# Design review: an antibody Fv against an HK97 gp10 family phage protein

The surface covered by this antibody Fv consisted mostly of β-strands and their adjoining loops, where aromatic side chains lay among charged ones, many of them arginines. It belonged to an HK97 gp10 family phage protein from the Terrabacteria group.

Target sequence, possibly one domain of the full protein: MMKVDVRNVMKRAHELARQMEGDYKARMALALRQAWAEAKAPKRVLLTVRHQPSGGREWVARIVGRHPKYHFEREFLAPLARDWSSSGKTGYTTFALEEDGIYEVNEPYVGRRFVEVRAGRQYEIAVADVAAKIA

Starting Fv: VH: QVQLVQSGAEVKKPGASVKVSCKASGYTFTDLLIHWVRQAPGQGLEWMGWILPGDGRTNYAQKVQGRVTMTADTSTSTAYMDLRSLRSDDTAVYYCARDEGNIIMAVWGQGTTVTVSS VL: DIVMTQTPLSLSVTPGQPASISCKSSQSLEEEDGPIELYWYLQKPGQPPQLLIYEVSNRFSGVPDRFSGSGSGTDFTLKISRVEAEDVGIYYCMQNFFNLYTFGQGTKVEIK

In silico complex, binder last:
């Protein structure tokens, strides 16, 4: 569970209230609601992978189970953004990791690596640890 | 013509470190993996890890994790493998090998003999 | 880790006769999104390894057509249709599933 820092919420609320017009109590009430909503919003985890088709296709998938032939059952992610060269031969592709879980990453020329997302943070993990976490 | 030229033979005592070099020529050094593979006397090939010279990322075999550091100097097109806390069972010929596009370990260096003895 | 088991470990062949080497992986090497990454290398006496076959069945540049590879799943084979004196050495299979690289233990091929 992500823990909200009340000091940061209060600081933000005062920043917001300074930008508002009208009665101070009304401004502060609205600013507090806004600041709490911002603090509770899920932080988006972004993962940027090399795009270089000569070395294969970049992709990211959430691992959602075991697969009898391919080892893992995969939910492939659609790219969020593409920052490709004009020729399309180089660049980067960005994916949004929207849920907690284990993700598999394929990077051209480099191959596979695994990332765990927990509470809005990402961590590299070894393939041996992936198997232990997927029941 | 693509070539990988390695540094010369080394004799070390247990507990020391060794740093083997692998100088690349004839290709773009930064974009392809350089692997390190060793072969103990009379034994098979054992993969130790790779480095991606362009950004310095590494991937190490579990057996040598914590004792090996792989680096690259892009200005000299040279990869290095530093193995620390040497033991007698680290006695081997150490090879560098590079990928050719998607083709794994297509080009090999000549090998560097490292002997660890008391 | 995926273990690669080669059979036989040693092979004596009359010149001009065929040779066959088996490589078995402890897990399937099938890929959902790409070719099977199964490779064959030859280490001639006193030399570094050299690539023969990539992705199961593709000959590397300069490799004679008497070498062929095949297989799927966990079972792979290298065949030499007519063994020549220059084919003497130790043959290794190799895989890199999940970015972890392992070699078979080697098959020594020698001439009778």
């Amino acid at each position: 569970m992500m823990k909200v820092d009340v000091r940061n919420v209060m600081k933000r609320a005062h920043e917001l209230a300074r930008q508002m017009e009208g009665d101070y109590k009304a401004r502060m009430a609205l600013a507090l609601r806004q600041a709490w909503a911002e603090a509770k919003a899920p932080k988006r985890v972004l993962l940027t992978v090399r795009h270089q088709p000569s070395g294969g296709r970049e992709w990211v998938a959430r691992i959602v189970g075991r697969h009898p032939k391919y080892h893992f059952e995969r939910e492939f992610l659609a790219p969020l953004a593409r920052d490709w060269s004009s020729s399309g031969k180089t660049g980067y592709t960005t994916f949004a990791l929207e849920e907690d879980g284990i993700y598999e990453v394929n990077e051209p020329y480099v191959g596979r690596r695994f990332v765990e997302v927990r509470a809005g943070r990402q961590y590299e993990i070894a393939v041996a640890d992936v198997a232990a976490k997927i029941a | 013509q693509v070539q990988l030229v390695q540094s010369g033979a080394e004799v070390k005592k247990p507990g020391a470190s060794v740093k083997v070099s692998c100088k690349a020529s004839g290709y773009t050094f930064t974009d392809l993996l350089i692997h390190w593979v060793r072969q103990a006397p009379g034994q098979g090939l054992e993969w130790m890890g790779w480095i991606l010279p362009g950004d310095g990322r590494t991937n190490y075999a579990q057996k040598v994790q914590g004792r090996v550091t792989m680096t690259a100097d892009t200005s000299t097109s040279t990869a290095y493998m530093d193995l620390r806390s040497l033991r007698s069972d680290d006695t081997a010929v150490y090879y560098c090998a590079r990928d050719e596009g998607n083709i794994i370990m297509a080009v090999w260096g000549q090998g560097t003999t490292v002997t660890v003895s008391s | 880790d995926i273990v690669m088991t080669q059979t036989p470990l040693s092979l004596s062949v009359t010149p001009g006769q065929p040779a066959s080497i088996s490589c078995k992986s402890s897990q399937s090497l099938e890929e959902e999104d790409g070719p099977i990454e199964l490779y064959w290398y030859l280490q001639k006496p006193g030399q570094p390894p050299q690539l023969l076959i990539y992705e199961v069945s593709n000959r590397f540049s300069g490799v004679p057509d008497r070498f062929s590879g095949s297989g799927s799943g966990t079972d792979f084979t290298l065949k030499i249709s007519r063994v020549e004196a220059e084919d003497v050495g130790i043959y290794y299979c190799m895989q890199n599933f999940f970015n972890l690289y392992t070699f078979g233990q080697g098959t020594k091929v020698e001439i009778k």

All structures and effects on binding described here were computed, and none was measured. Numbering runs sequentially along each chain shown and follows no antibody scheme. Binder positions are marked heavy or light, and other numbered residues belong to the target. Each variant was compared with the parent sequence, meaning the best design up to that point.

## Heavy Leu33 to Asn

Changing heavy Leu33 to Asn gave a poorer predicted binder, and the edit was dropped. This CDR-H1 leucine had only grazed target Tyr109, yet with asparagine the complex could not be modelled with confidence. So faint a contact hardly explained the result, though the leucine may have helped support the surrounding loops.

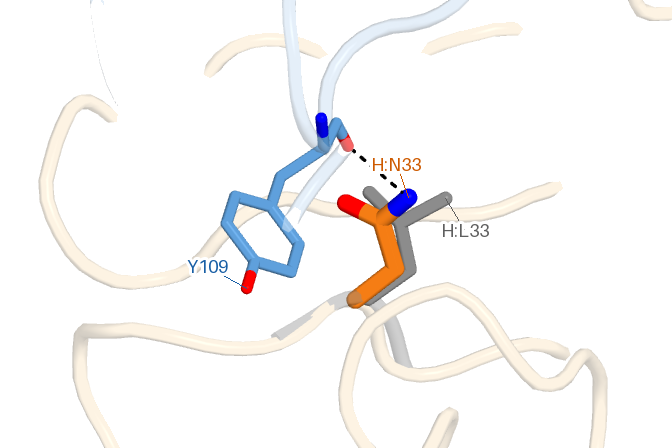
Heavy Leu33 to Asn beside target Tyr109, with the old side chain in gray, the new one in orange and the target in blue. Each close-up shows one of several predicted models, with close polar atoms joined by dashes; the text counts only contacts that most of the models share.

## Heavy Asp99 to Gln

Predicted affinity rose when heavy Asp99 was changed to Gln. In CDR-H3, the aspartate had scarcely reached target Tyr109, whereas glutamine formed a hydrogen bond to that residue's backbone. Glutamine is longer, neutral and able to donate hydrogen bonds, any of which may have suited the site. The edit entered the parent sequence.

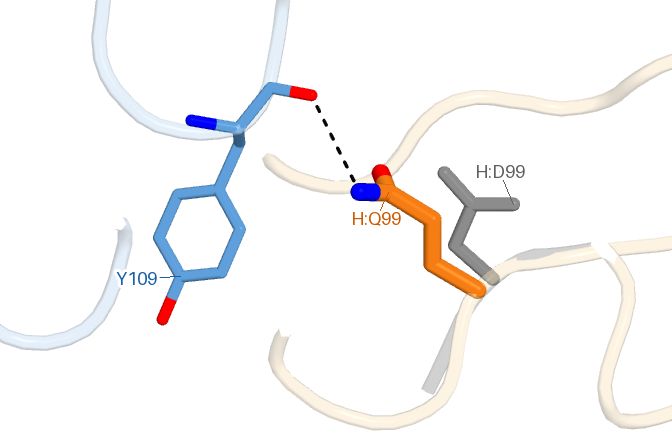
Heavy Asp99 to Gln, shown with target Tyr109.

## Heavy Ile104 to Arg

Heavy Ile104 to Arg came out ahead in the prediction. The isoleucine, also in CDR-H3, had made no lasting contact with the target, while arginine hydrogen-bonded to the backbone of Tyr109. A long side chain ending in donor groups apparently gained enough to offset the loss of a hydrogen bond from heavy Asn102 to the backbone of target Ser54. The arginine was carried forward.

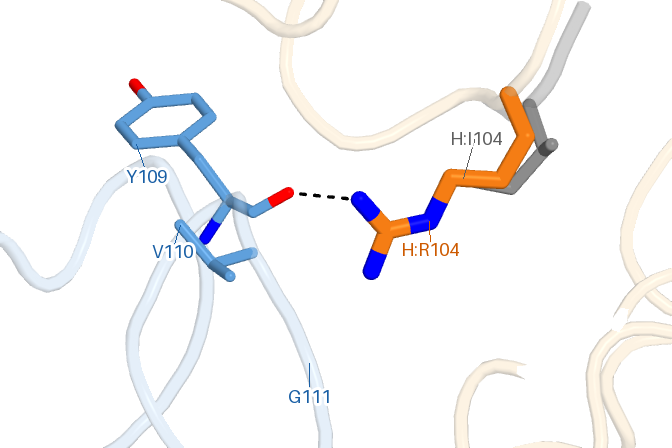
Heavy Ile104 to Arg, with target Tyr109, Val110 and Gly111.

## Light Asn99 to Gln

With light Asn99 changed to Gln, predicted affinity fell. The CDR-L3 asparagine had hydrogen-bonded to the backbone of target Val110 and Arg112. Glutamine kept the bond to Val110 and lay against Val110, Gly111 and Arg112, but lost the bond to Arg112. Light Phe98 also gained contact with Arg112. The extra methylene probably moved the amide out of register with the strand, a cost the added packing did not repay. Asparagine stayed.

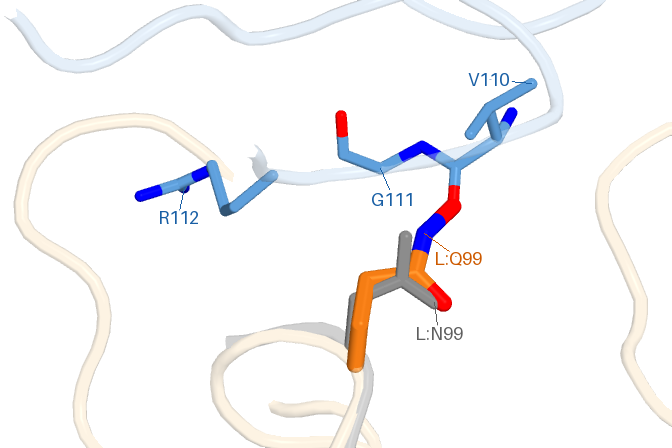
Light Asn99 to Gln, alongside target Val110, Gly111 and Arg112.

## Heavy Arg104 to Met

Heavy Arg104 to Met produced a far poorer predicted binder. Arginine had bonded to the backbone of target Tyr109, and the methionine variant yielded no reliable binding arrangement to inspect. Methionine is long and flexible but, like the earlier isoleucine, has no charge or side-chain donor. This suggested that arginine's polar end mattered, and the parent sequence kept it.

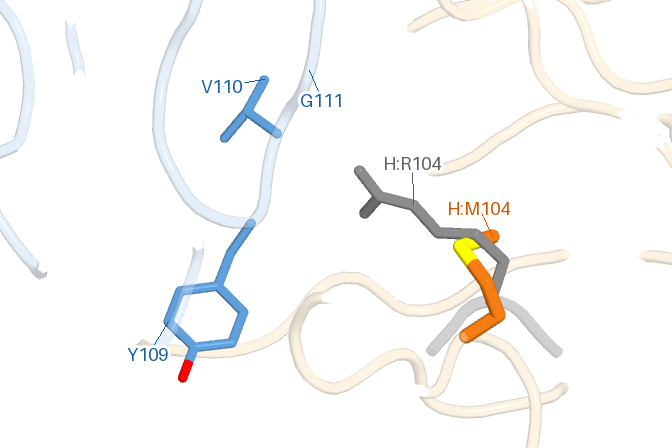
Heavy Arg104 to Met, with target Tyr109, Val110 and Gly111.

## Light Glu32 to Asp

The variant changing light Glu32 to Asp came out behind in the prediction. In the parent sequence, this CDR-L1 glutamate rested against target Tyr70 and Phe76 and formed a salt bridge with Arg74. Aspartate preserved the salt bridge and the Tyr70 contact but no longer reached Phe76. Since the charge was unchanged, the shorter reach was the likely cause. The edit was set aside.

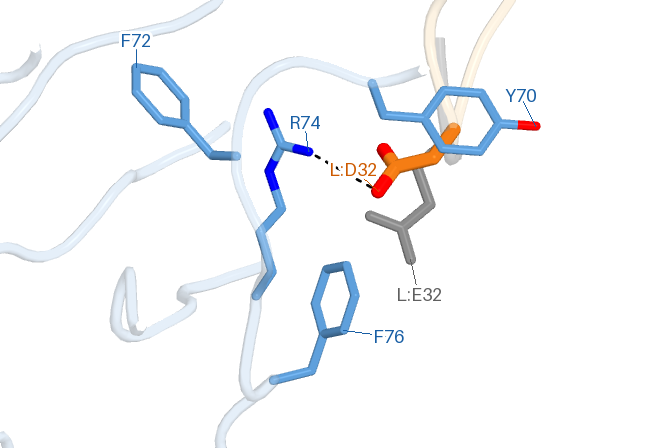
Light Glu32 to Asp, among target Tyr70, Phe72, Arg74 and Phe76.

## Light Phe97 to Leu

Changing light Phe97 to Leu gave a better predicted binder. Both side chains sat against target His71 from CDR-L3, so the contacts did not explain the gain. The smaller aliphatic residue may simply have fitted more easily. Leucine joined heavy Gln99 and heavy Arg104 in the parent sequence.

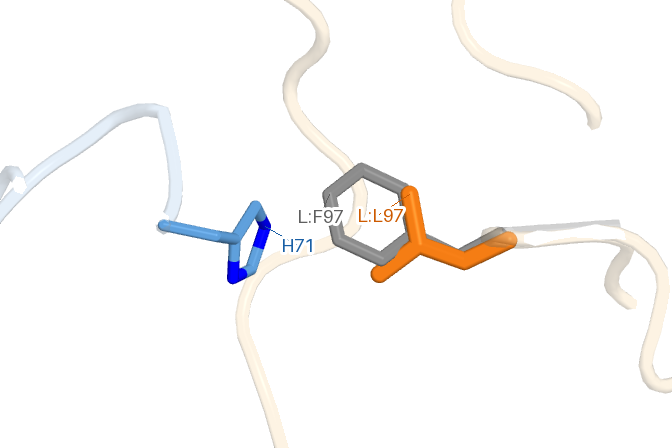
Light Phe97 to Leu, next to target His71.

## Heavy Gly54 to Ser

Heavy Gly54 to Ser left predicted affinity about the same. Neither residue made a persistent contact with the target from this CDR-H2 position, so the added hydroxyl seemingly had no partner across the interface. Glycine was retained.

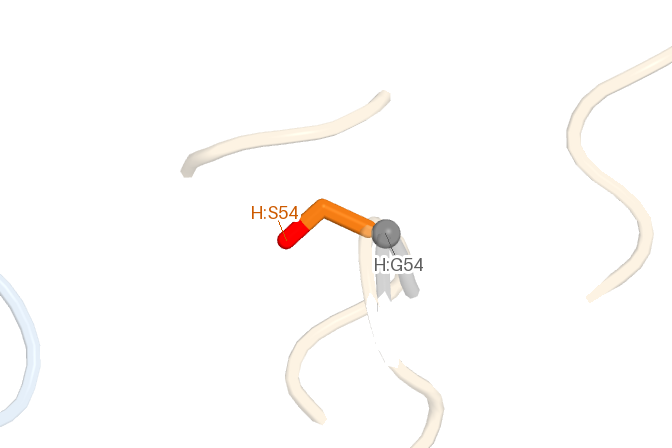
Heavy Gly54 to Ser, with no target residue near enough to be drawn.

## Heavy Arg57 to Tyr

Heavy Arg57 to Tyr came out roughly level in the prediction and was not adopted. The CDR-H2 arginine had formed a salt bridge with target Glu107 while sitting near the positive charge of target Arg113. Tyrosine instead leaned on Glu124 and hydrogen-bonded to it, and light Leu100 gained contact with Val127. The new contacts and the relief of repulsion may have balanced the lost salt bridge.

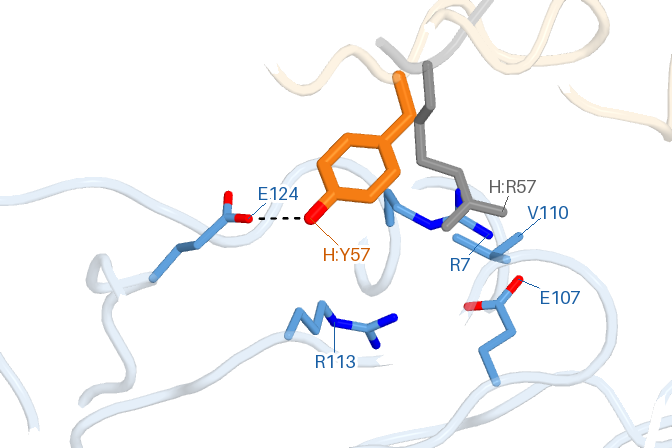
Heavy Arg57 to Tyr, with target residues including Glu107, Arg113 and Glu124.

## Light Glu32 to Tyr

Predicted affinity hardly moved when light Glu32 was changed to Tyr. The salt bridge to target Arg74 disappeared, but tyrosine kept the contacts with Tyr70 and Phe76, reached Trp59 and made a backbone hydrogen bond with Arg112. Elsewhere, light Leu100 met Val127, and light Glu30 lost its contact with Tyr70. Taken with the aspartate variant, this suggested that reaching the aromatic patch counted for more than negative charge alone. Glutamate remained in the parent sequence.

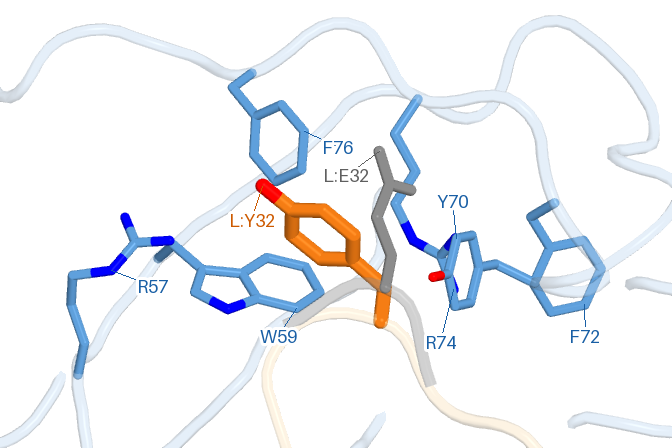
Light Glu32 to Tyr, with target residues including Trp59, Tyr70, Arg74 and Phe76.

## Heavy Gly101 to Ala

Changing heavy Gly101 to Ala made no clear difference to predicted binding. Either residue merely brushed target Tyr109 from CDR-H3, although in the variant light Ser28 gained a hydrogen bond to the backbone of Lys69. The loop appeared to have room for a methyl group without profiting from it, and the edit was not kept.

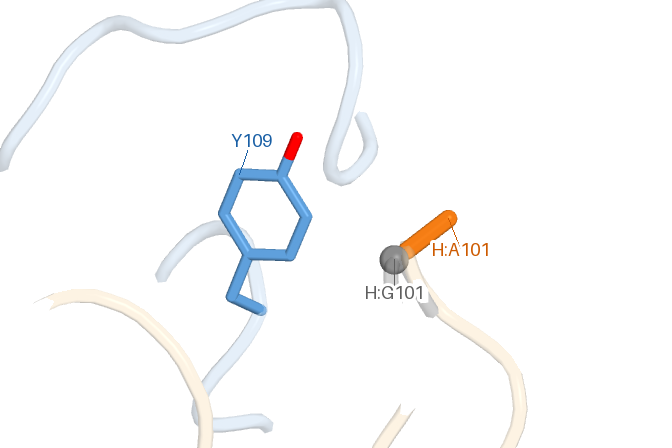
Heavy Gly101 to Ala, near target Tyr109.

## Light Ser28 to Asn

Light Ser28 to Asn gave a comparable predicted binder. Both residues made a backbone hydrogen bond with target His71 from CDR-L1. That bond plausibly depended little on which small polar side chain was present. Serine stayed in place.

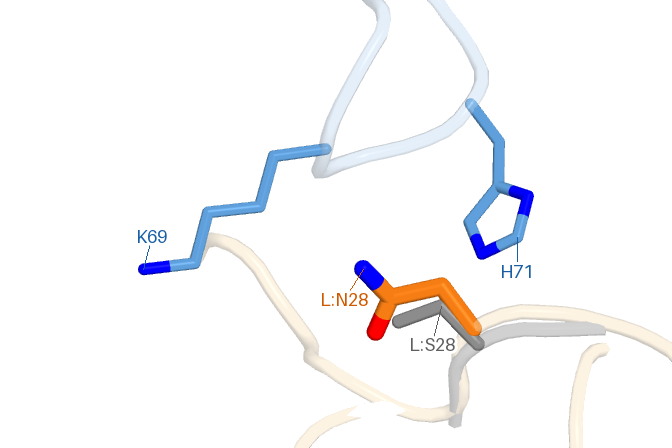
Light Ser28 to Asn, with target Lys69 and His71.

## Heavy Asp31 to Leu

The prediction placed heavy Asp31 to Leu about even with the parent sequence. The CDR-H1 aspartate had pressed against target Arg50 and formed a salt bridge with it, whereas leucine only skimmed Arg50, Gln52 and Tyr109. The salt bridge therefore seemed to add little, perhaps because water competed for both charges. The parent sequence was unchanged.

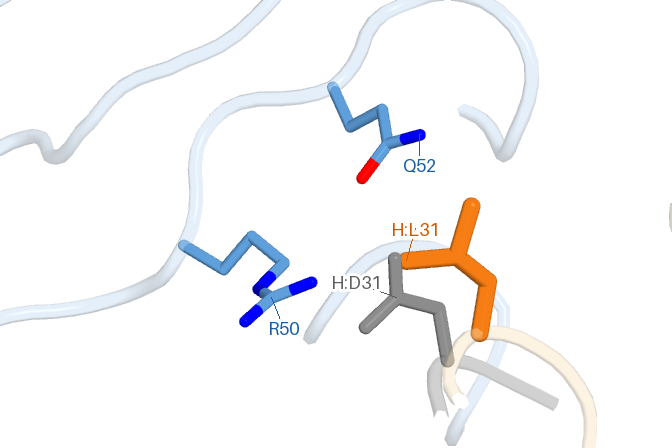
Heavy Asp31 to Leu, beside target Arg50 and Gln52.

## Heavy Asp31 to Tyr

With heavy Asp31 changed to Tyr, predicted affinity held roughly steady. Tyrosine gave up the salt bridge with target Arg50 and settled against Tyr109, while heavy Leu52 gained contact with Val110 and light Leu100 with Val127. Acidic, aliphatic and aromatic residues had all fared alike here, pointing to a permissive position. Aspartate was retained.

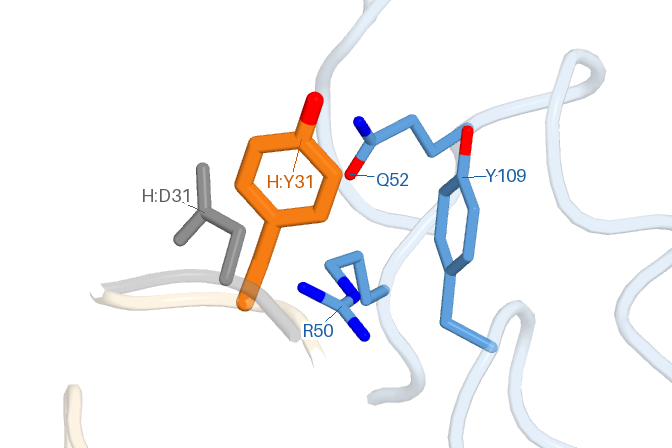
Heavy Asp31 to Tyr, with target Arg50, Gln52 and Tyr109.

## Heavy Asp99 to Gln, heavy Ile104 to Arg and light Phe97 to Leu together

The best design overall combined these edits. It came out far ahead of the starting Fv in the prediction, and its interface was modelled with confidence.

Final Fv: VH: QVQLVQSGAEVKKPGASVKVSCKASGYTFTDLLIHWVRQAPGQGLEWMGWILPGDGRTNYAQKVQGRVTMTADTSTSTAYMDLRSLRSDDTAVYYCARQEGNIRMAVWGQGTTVTVSS VL: DIVMTQTPLSLSVTPGQPASISCKSSQSLEEEDGPIELYWYLQKPGQPPQLLIYEVSNRFSGVPDRFSGSGSGTDFTLKISRVEAEDVGIYYCMQNLFNLYTFGQGTKVEIK

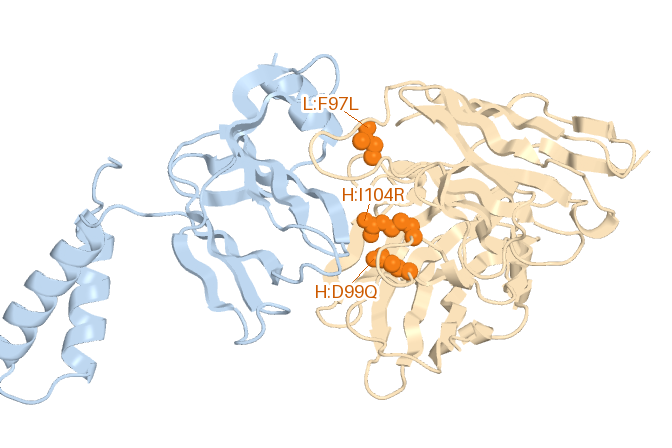
The whole final complex, with the target in pale blue, the binder in pale orange and the side chains that differ from the start as orange spheres.

## What this target wants from a binder

The predictions favored polar side chains able to hydrogen-bond to the target backbone between Tyr109 and Arg112: glutamine at heavy 99, arginine at heavy 104 and asparagine at light 99. They also favored leucine over phenylalanine at light 97, against His71, and a residue at light 32 long enough to span Tyr70 and Phe76, whether glutamate or tyrosine.

Other modelled contacts were never tested by an edit. Light Phe98 lay against His71, Phe72, Arg112, Phe114 and Val127, while heavy Leu32 and heavy Trp50 covered Tyr109 and Val110, respectively. Light Glu31 paired with target Arg112, and light Asp33 with target Arg57.

Heavy positions 31, 54, 57 and 101 and light position 28 accepted the substitutions tried without clear predicted benefit, even where new contacts appeared. The predictions argued against asparagine at heavy 33, a longer amide at light 99, a shorter acid at light 32 and, most strongly, a nonpolar replacement such as methionine for heavy Arg104.